# Designing an antibody Fv against flagellar FliJ

Target, the flagellar FliJ protein from Gammaproteobacteria: MTKIQRFRQLEKMAENACDKAGRELGQAQDNHSKEQDQLNQLTGFFDEYSERFNSAGATGMNARQLGDFRAFFGQLDNAIESQRQIMVDMGAKVEARQTVWIEKHQRTRSLSQALEQVKKEQLLQRNKREQKETDDRPSATGKGWS

Starting Fv, with VH and VL each numbered sequentially: VH: EVQLEQSGAELMKPGASVKISCKATGYDLNFAIHEWIKQRPGHSLEWIGEIFPPFGFLYYNEKVKGKVTFTADASSNTAYMQLSSLTSEDSAVYYCARSFFFIDYWGQGTTLTVSS VL: DIELTQSPATLSVTPGDSVSLSCRASQSVSSRLHWYQQKSHESPRLLIKYASTSFSGIPSRFSGSGSGTDFTLSINSVETEDFGVYFCQQSGGLVFTFGGGTKLDIK

Here is the predicted structure of the unmutated complex.
């Protein structure tokens, strides 16, 4: 196996690992977005019901209705707290996937750069050999190809 | 696809009760607020009230206190509104609707006629 | 209850005209004002939420503006399919209320 063939194989393996990490990051980001949408909906309900409650004041409601609203806000606040815990877990998962993706991406870029350098070195050595063969000939043209 | 399918038109006598159903498809009834709205010919739309099924939260317009009862059945994904002690003033089209304070989807409406 | 006053009650226009429909609230609802269209024998449909945000699938000729107490629905270049009744609705108060509607008729 040539040096170029060896580096191509390593680059392909690194690309495949980067692609896999990218898909896993994308899935974690999608899951995070879905749970964030649910949190936004719950906090939106809390904010809008709070504004409705405050704008009307308590004067239009009896004690039972006031109690029902207070229980509702309590239940909604508990749901929001639970969803915030889910968001913490999802955020940590996104961060972990992102760290892995960055590592795989950097490795792929490093191997791509190394492969390009090996290609340039081999091309340079081929041109030196071809130029030396042309210069050693008795031919008047003297110009090799490049 | 989000849809709200309401029960069919009702012809009722004064003093009777009627129960209008509203079946949600394409989403879970437990993740939205459901509004009920009345429309009489020549009148504006009139908000009856709302239900948030997960908490059993109900809030009625004071104008319909004692006339209206909301329920929901999670197993059938269906909301219900019961009207009692019907009068000719209850003759209208009744809508159920999905709400996030703006109403994004409306049922097709249920026409109630109370003949006096 | 927060009263919503819509004007004009009826607006007669030729297709291609641009129109503005007014909704005035008796007290501030901030941006909690929503616009609906109701065609004959149909249920209402949402056009604009939170004063100025277009609902999904609504033609761009519909736009909303305003905050507080004064709100406007604008229809740029009315089409024949736009004729019907337009309602505003507020969600800022404990009781949701609707305006009386503006009927958009062919001239």
């Amino acid at each position: 196996m040539t040096k170029i063939q060896r580096f191509r194989q390593l680059e392909k393996m690194a690309e495949n690992a980067c692609d896999k990490a990218g898909r896993e990051l994308g899935q974690a980001q999608d899951n995070h977005s879905k749970e964030q949408d649910q949190l936004n909906q719950l906090t939106g309900f809390f904010d809008e019901y709070s504004e409705r409650f405050n704008s009307a004041g308590a004067t239009g409601m009896n004690a039972r209705q006031l109690g029902d609203f207070r229980a509702f806000f309590g239940q909604l606040d508990n749901a929001i707290e639970s969803q915030r815990q889910i968001m913490v877990d999802m955020g940590a998962k996104v961060e972990a996937r992102q760290t892995v993706w960055i590592e795989k991406h950097q490795r792929t870029r490093s191997l791509s750069q190394a492969l390009e350098q090996v290609k340039k070195e081999q091309l340079l050595q081929r041109n030196k050999r071809e130029q030396k063969e042309t210069d050693d000939r008795p031919s008047a043209t003297g110009k090799g190809w490049s | 696809e989000v849809q709200l399918e309401q029960s069919g038109a009702e012809l009722m006598k004064p003093g009777a009760s009627v129960k209008i159903s509203c079946k949600a498809t394409g989403y879970d009834l437990n993740f939205a607020i459901h509004e009920w709205i009345k429309q009489r010919p020549g009148h504006s739309l009139e908000w009856i009230g709302e239900i948030f099924p997960p908490f059993g939260f109900l809030y009625y317009n004071e104008k319909v206190k004692g006339k209206v009862t909301f329920t929901a059945d999670a197993s059938s994904n269906t909301a219900y509104m019961q009207l009692s002690s019907l009068t000719s003033e209850d003759s209208a089209v009744y809508y159920c609707a999905r709400s996030f304070f703006f109403i994004d989807y409306w049922g097709q409406g249920t026409t109630l006629t109370v003949s006096s | 209850d927060i009263e919503l006053t819509q004007s004009p009650a009826t607006l007669s226009v030729t297709p291609g005209d641009s129109v503005s429909l007014s909704c005035r609230a008796s007290q501030s609802v901030s941006s909690r004002l929503h616009w609906y269209q109701q065609k004959s024998h149909e249920s209402p449909r949402l056009l604009i939420k939170y004063a100025s945000t277009s609902f999904s699938g609504i033609p761009s000729r519909f736009s909303g503006s305003g905050s507080g107490t004064d709100f406007t629905l604008s229809i740029n270049s009315v089409e024949t399919e736009d004729f019907g009744v337009y309602f505003c609705q507020q969600s800022g108060g404990l009781v949701f209320t609707f305006g009386g509607g503006t009927k958009l008729d062919i001239k």

All structures and binding outcomes described here are computed predictions, not measurements.

## Trial 1: VH Phe100Leu

VH Phe100, in CDR-H3, rests against target Gln41 and Phe45. The edit replaces its ring with a branched aliphatic side chain.

The variant is predicted to bind more weakly, so the starting design remains the incumbent. It cannot be placed reliably on the target, which leaves the leucine's contacts unknown. In this background, ring contact with target Phe45 may help seat the loop.

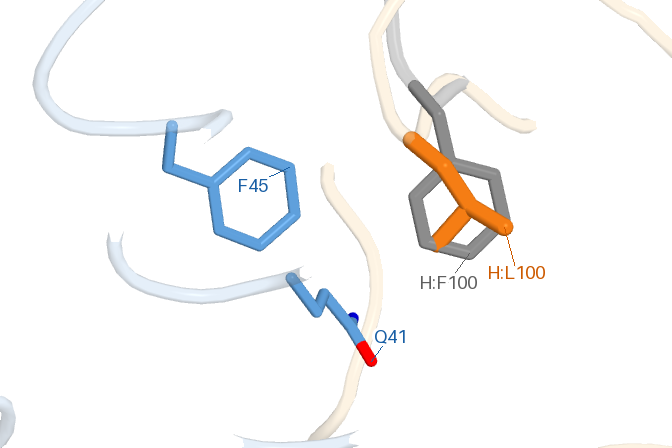
VH Phe100Leu with target Gln41 and Phe45, showing the old side chain in gray, the new one in orange and target residues in blue. In every panel, a dashed line is a polar contact in that particular model; a bond that most other predictions lack is treated as absent in the text.

## Trial 2: VL Gly93Asn

VL Gly93, in CDR-L3, makes a backbone hydrogen bond to target Arg52. Asparagine adds a polar side chain where there was none.

Predicted affinity falls sharply, and the edit is dropped. No dependable binding geometry emerges. Glycine fits tight spaces and unusual backbone angles, and either property could matter here.

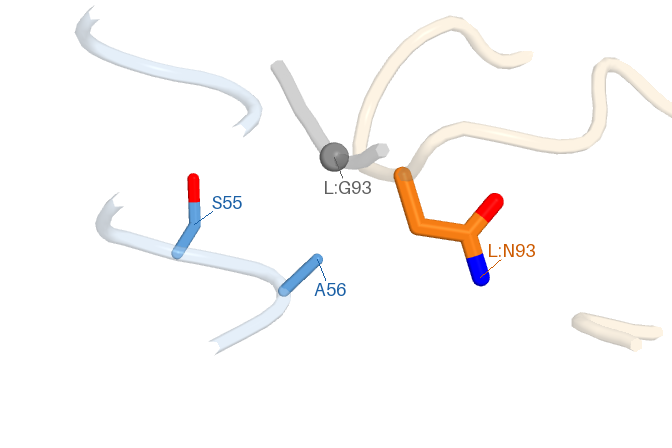
VL Gly93Asn with target Ser55 and Ala56.

## Trial 3: VL Gly93Pro

The same glycine, with its backbone bond to target Arg52, now becomes proline.

This variant ranks far worse than the incumbent, and its placement is also uncertain. Proline restricts the backbone and lacks an amide hydrogen. Since two very different replacements both fare badly, the position probably depends on glycine's small size or flexibility.

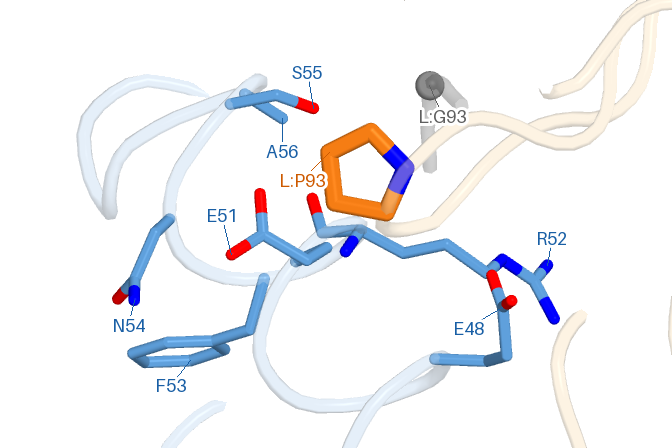
VL Gly93Pro laid onto the earlier design's pose, with target Glu48, Glu51, Arg52, Phe53, Asn54, Ser55 and Ala56.

## Trial 4: VH Ile33Pro and VL Gly92His

VH Ile33, in CDR-H1, lies against target Phe45 and Tyr49 and becomes proline. VL Gly92, in CDR-L3, has a backbone hydrogen bond to target Ser55 and becomes histidine.

The pair is predicted to strengthen binding, and both edits enter the incumbent. VL His92 keeps the backbone bond and also presses against target Ser55. VH Pro33 retains target Phe45 but gives up Tyr49, which VH Phe52 now reaches. The extra packing or a stiffer CDR-H1 could help, but the two effects cannot be separated.

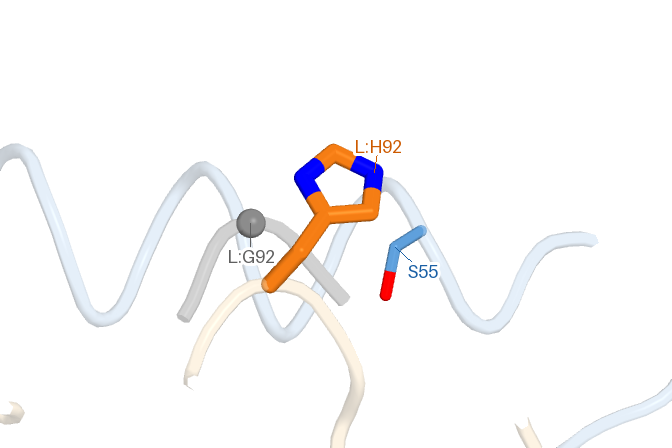
VL Gly92His with target Ser55.

## Trial 5: VH Phe52Val and VL Tyr50Asp

VH Phe52, in CDR-H2, sits among target Phe45, Tyr49 and Phe72. VL Tyr50, in CDR-L2, only grazes target Glu48 in the incumbent. They become valine and aspartate, respectively.

The predicted effect is strongly negative, and neither edit is kept. The modelled complex is too uncertain to read contacts from. Valine probably underfills the aromatic cluster, while aspartate may repel target Glu48, and either could account for the loss.

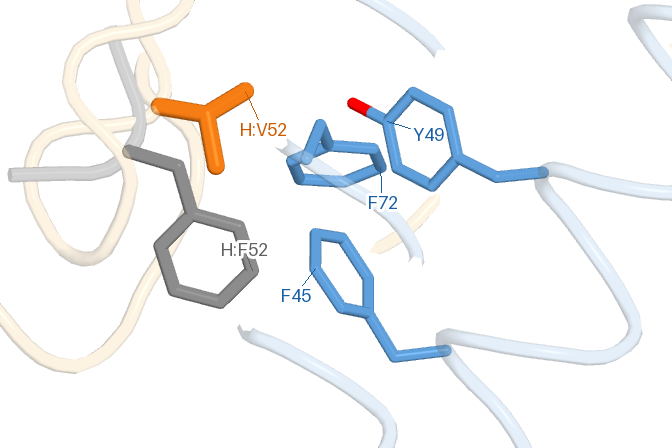
VH Phe52Val with target Phe45, Tyr49 and Phe72.

## Trial 6: VH Pro54Arg

VH Pro54, in CDR-H2, makes only glancing contact with target Gln75. Arginine puts a long, positively charged side chain in its place.

Predicted affinity rises, and the edit joins the incumbent. The arginine brushes target Leu42, Gln75 and Ala79, contacts too light to explain the gain. Removing proline may let the loop settle more favorably.

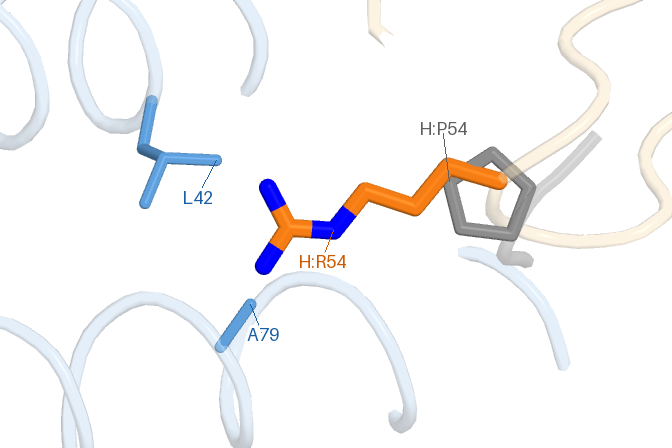
VH Pro54Arg with target Leu42 and Ala79.

## Trial 7: VH Phe55Ile and VL Phe96Asp

VH Phe55, in CDR-H2, covers target Phe72, Gln75, Leu76 and Ala79 and becomes isoleucine. VL Phe96, in CDR-L3, leans on target Arg52 and becomes aspartate.

The variant is predicted to bind much more weakly, so the incumbent stands. The Fv shifts on the target: VH Ile55 misses target Gln75, and VL Asp96 finds no lasting partner. VH Glu50 loses its salt bridge to target Arg52, and both it and VH Phe52 lose their packing against target Tyr49, although VH Phe31 gains target Gln38. Either edit could cause the shift. Notice that placing an acid near an arginine does not guarantee a salt bridge.

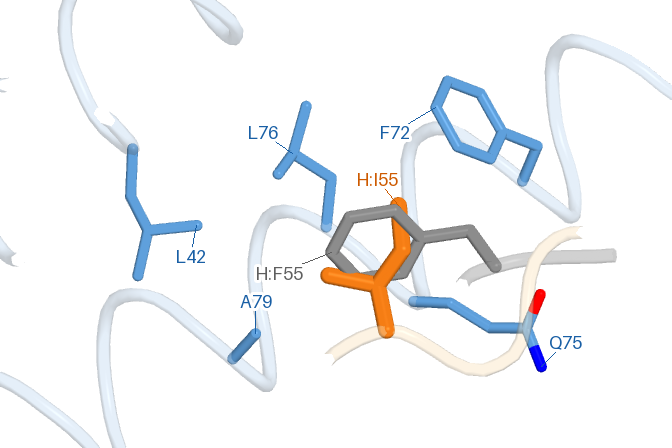
VH Phe55Ile with target Leu42, Phe72, Gln75, Leu76 and Ala79.

## Trial 8: VH Glu50Phe and VH Tyr59Ser

Both edits lie in CDR-H2. VH Glu50 sits against target Tyr49, hydrogen-bonds to it and forms a salt bridge with target Arg52. VH Tyr59 contacts target Gln65 and Phe69.

Predicted affinity falls steeply, and the pair is discarded. There is no trustworthy pose to inspect. Phenylalanine cannot reproduce the carboxylate's polar bonds, which is a plausible cause, though shrinking tyrosine to serine may also contribute.

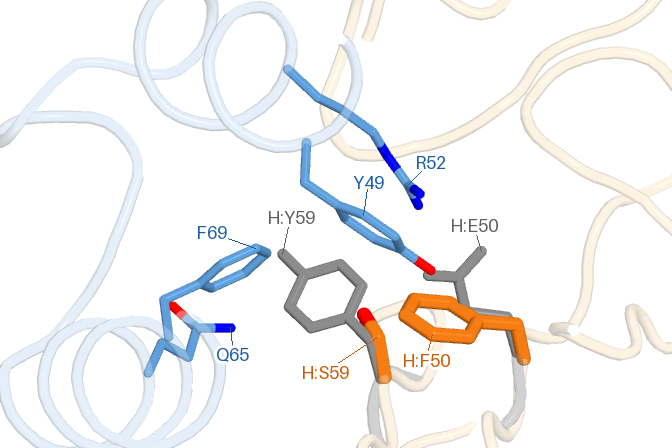
VH Glu50Phe and VH Tyr59Ser laid onto the earlier design's pose, with target Tyr49, Arg52, Gln65 and Phe69.

## Trial 9: VL Ser30Arg

VL Ser30, in CDR-L1, has no consistent contact with the target. Arginine adds reach and positive charge.

The variant ranks about level with the incumbent and is not adopted. VL Arg30 forms a salt bridge with target Glu51, while VH Tyr59 loses target Gln65. These changes may cancel, or the bridge may be worth little because pairing charges costs them favorable interactions with water.

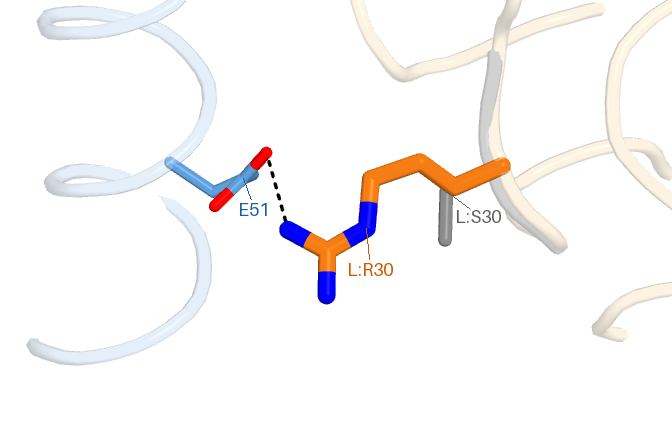
VL Ser30Arg with target Glu51.

## Trial 10: VH Ala32Ser

VH Ala32, in CDR-H1, lies just within reach of target Phe45. Serine adds a hydroxyl group.

Predicted affinity is essentially unchanged, and alanine stays. Serine makes the same faint contact, so its hydroxyl apparently finds nothing useful to do at the interface.

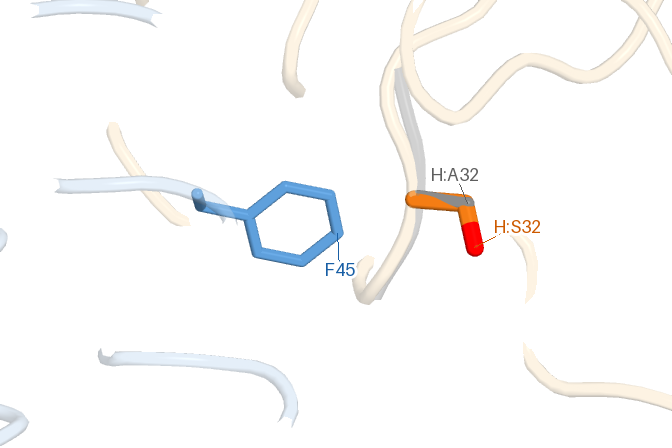
VH Ala32Ser with target Phe45.

## Trial 11: VH Tyr59His and VH Phe101Gly

VH Tyr59, which meets target Gln65 and Phe69, becomes histidine. VH Phe101, in CDR-H3, spreads across target Phe45, Glu48, Tyr49 and Arg52, and loses its side chain altogether.

The variant is predicted to bind more tightly and becomes the incumbent. VH His59 keeps target Phe69, while VH Gly101 merely skims target Glu48. New contacts appear elsewhere: VH Pro33 reaches target Tyr49, VH Phe57 meets target Asp68, and VL Arg32 forms a salt bridge with target Glu51. Removing bulk may let neighboring loops fit more closely, though neither edit can be credited alone. A residue with extensive contacts can still be dispensable.

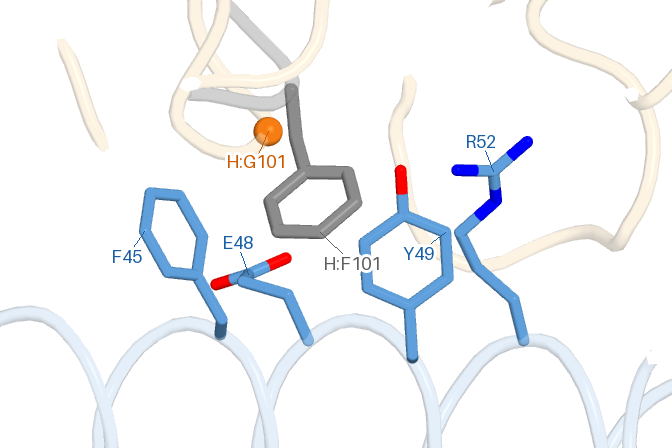
VH Phe101Gly with target Phe45, Glu48, Tyr49 and Arg52.

## Trial 12: VH Phe55Val

VH Phe55 still spans target Phe72, Gln75, Leu76 and Ala79. This time it changes alone, to valine.

The edit is predicted to weaken binding greatly and is rejected. Valine falls short of target Ala79, VH Phe52 loses target Tyr49, and VH Phe57 loses target Asp68. The large ring probably both covers this stretch of helix and positions the rest of CDR-H2. That reading also fits the isoleucine variant in trial 7.

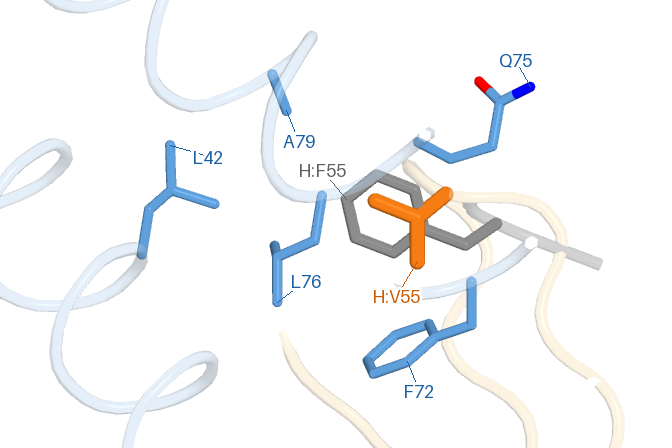
VH Phe55Val with target Leu42, Phe72, Gln75, Leu76 and Ala79.

## Trial 13: VH Phe100Leu

The edit from trial 1 returns on the present incumbent, where VH Phe100 still adjoins target Gln41 and Phe45.

Now the predicted effect is neutral, and phenylalanine is retained. Leucine nestles against target Gly44, Phe45 and Glu48. The edits adopted since trial 1 may hold the Fv well enough that a ring matters less here. The cost of an edit can depend on its background.

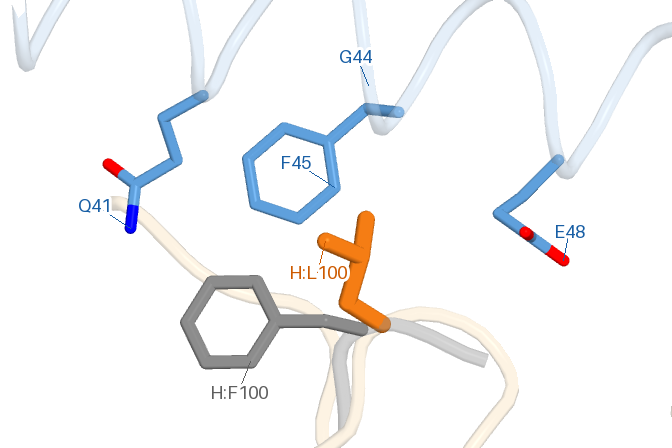
VH Phe100Leu with target Gln41, Gly44, Phe45 and Glu48.

## Trial 14: VH Arg54Phe and VL Tyr50His

VH Arg54, in light contact with target Leu42 and Ala79, becomes phenylalanine. VL Tyr50, which now lies against target Glu48 and hydrogen-bonds to it, becomes histidine.

The pair ranks about the same, leaving the incumbent in place. VH Phe54 has no persistent target contact, and VL His50 only just reaches target Glu48. Unless the edits offset each other, neither the arginine's charge nor the tyrosine's hydrogen bond seems essential. This is consistent with trial 6 owing its gain to the removal of proline.

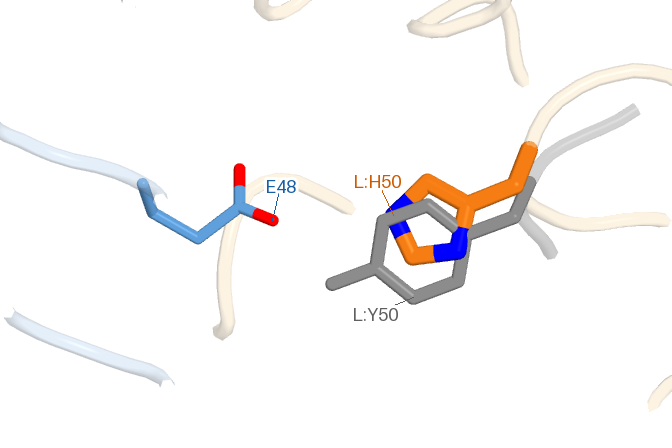
VL Tyr50His with target Glu48.

## Trial 15: VH Pro33Leu and VH His59Asp

VH Pro33, which abuts target Phe45 and Tyr49, becomes leucine. VH His59, resting on target Phe69, becomes aspartate.

Predicted affinity falls, and neither edit is carried forward. Leucine keeps the proline's partners, but aspartate has only marginal contact with target Arg52 and Phe69. VH Phe52 loses target Tyr49, VH Phe57 loses target Asp68, and framework residue VH Glu62 loses its hydrogen bond to target Gln65, while VL Leu94 gains packing against target Arg52. A short acid probably suits target Phe69 poorly, although the bulkier leucine could also displace its neighbors.

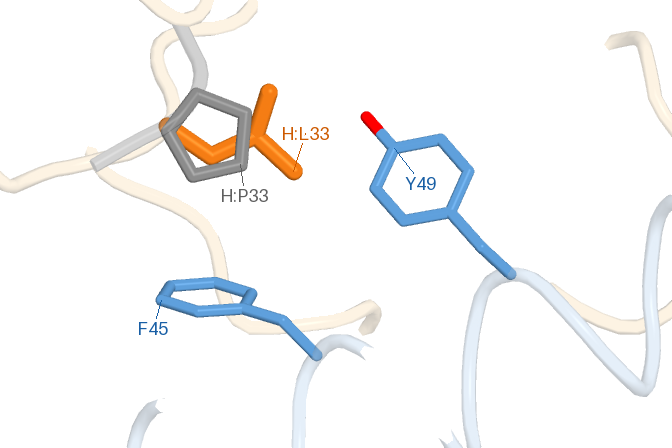
VH Pro33Leu with target Phe45 and Tyr49.

## Trial 16: VH Phe100Tyr

VH Phe100, beside target Gln41 and Phe45, keeps its ring and gains a hydroxyl.

Predicted affinity holds steady, so the incumbent is unchanged. Tyrosine retains target Phe45 but not Gln41. Together with trial 13, this suggests that hydrophobic contact with target Phe45 is sufficient here in the present background.

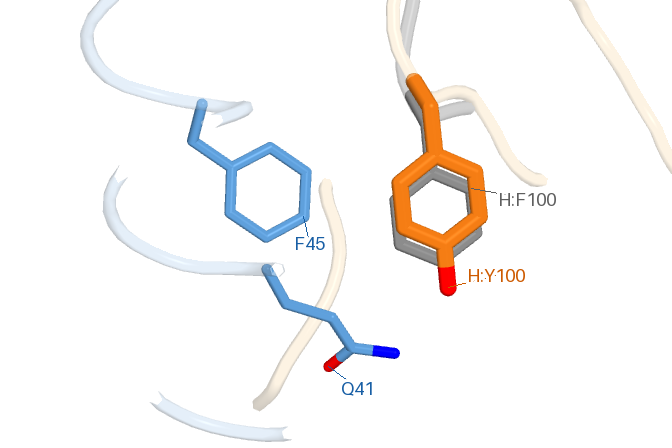
VH Phe100Tyr with target Gln41 and Phe45.

## The final design and what FliJ wants

The best design is the incumbent from trial 11: VH: EVQLEQSGAELMKPGASVKISCKATGYDLNFAPHEWIKQRPGHSLEWIGEIFPRFGFLHYNEKVKGKVTFTADASSNTAYMQLSSLTSEDSAVYYCARSFGFIDYWGQGTTLTVSS VL: DIELTQSPATLSVTPGDSVSLSCRASQSVSSRLHWYQQKSHESPRLLIKYASTSFSGIPSRFSGSGSGTDFTLSINSVETEDFGVYFCQQSHGLVFTFGGGTKLDIK

It carries VH Ile33Pro, Pro54Arg, Tyr59His and Phe101Gly, together with VL Gly92His. It is predicted to bind far more tightly than the start, and its interface is modelled with confidence.

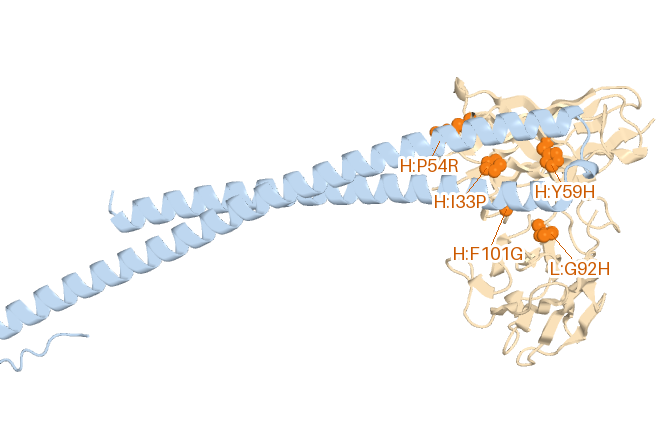
The whole final complex, with the target in pale blue, the binder in pale orange and side chains that differ from the start as orange spheres.

The predictions favor an aromatic CDR-H2 against the target's helices. VH Phe52, Phe55 and Phe57 together cover target Phe45, Tyr49, Phe69, Phe72, Leu76 and Ala79, with the clearest evidence for a large ring at VH 55. Around them, the favored design has proline at VH 33, histidine at VH 59, glycine at VH 101 and a sizeable hydrophobic side chain at VH 100. VH 54 does better with arginine than with proline, though its charge seems unnecessary.

On the polar side, the models favor enclosing target Arg52 with an acid at VH 50, a ring at VL 96 and backbone hydrogen bonds from VL Gly93 and Leu94. That leucine also reaches target Ala56, Met61 and Phe69. VL Arg32 pairs with target Glu48 and Glu51, and VL His92 engages target Glu51 and Ser55, whereas an added salt bridge from VL 30 brings no predicted gain.

The predictions argue most directly against replacing VL Gly93 or shrinking VH Phe55. With less certainty, because the edits come in pairs, they also disfavor removing VH Glu50, shrinking VH Phe52, putting a small polar side chain at VH 59, and placing aspartate at VL 50 or VL 96.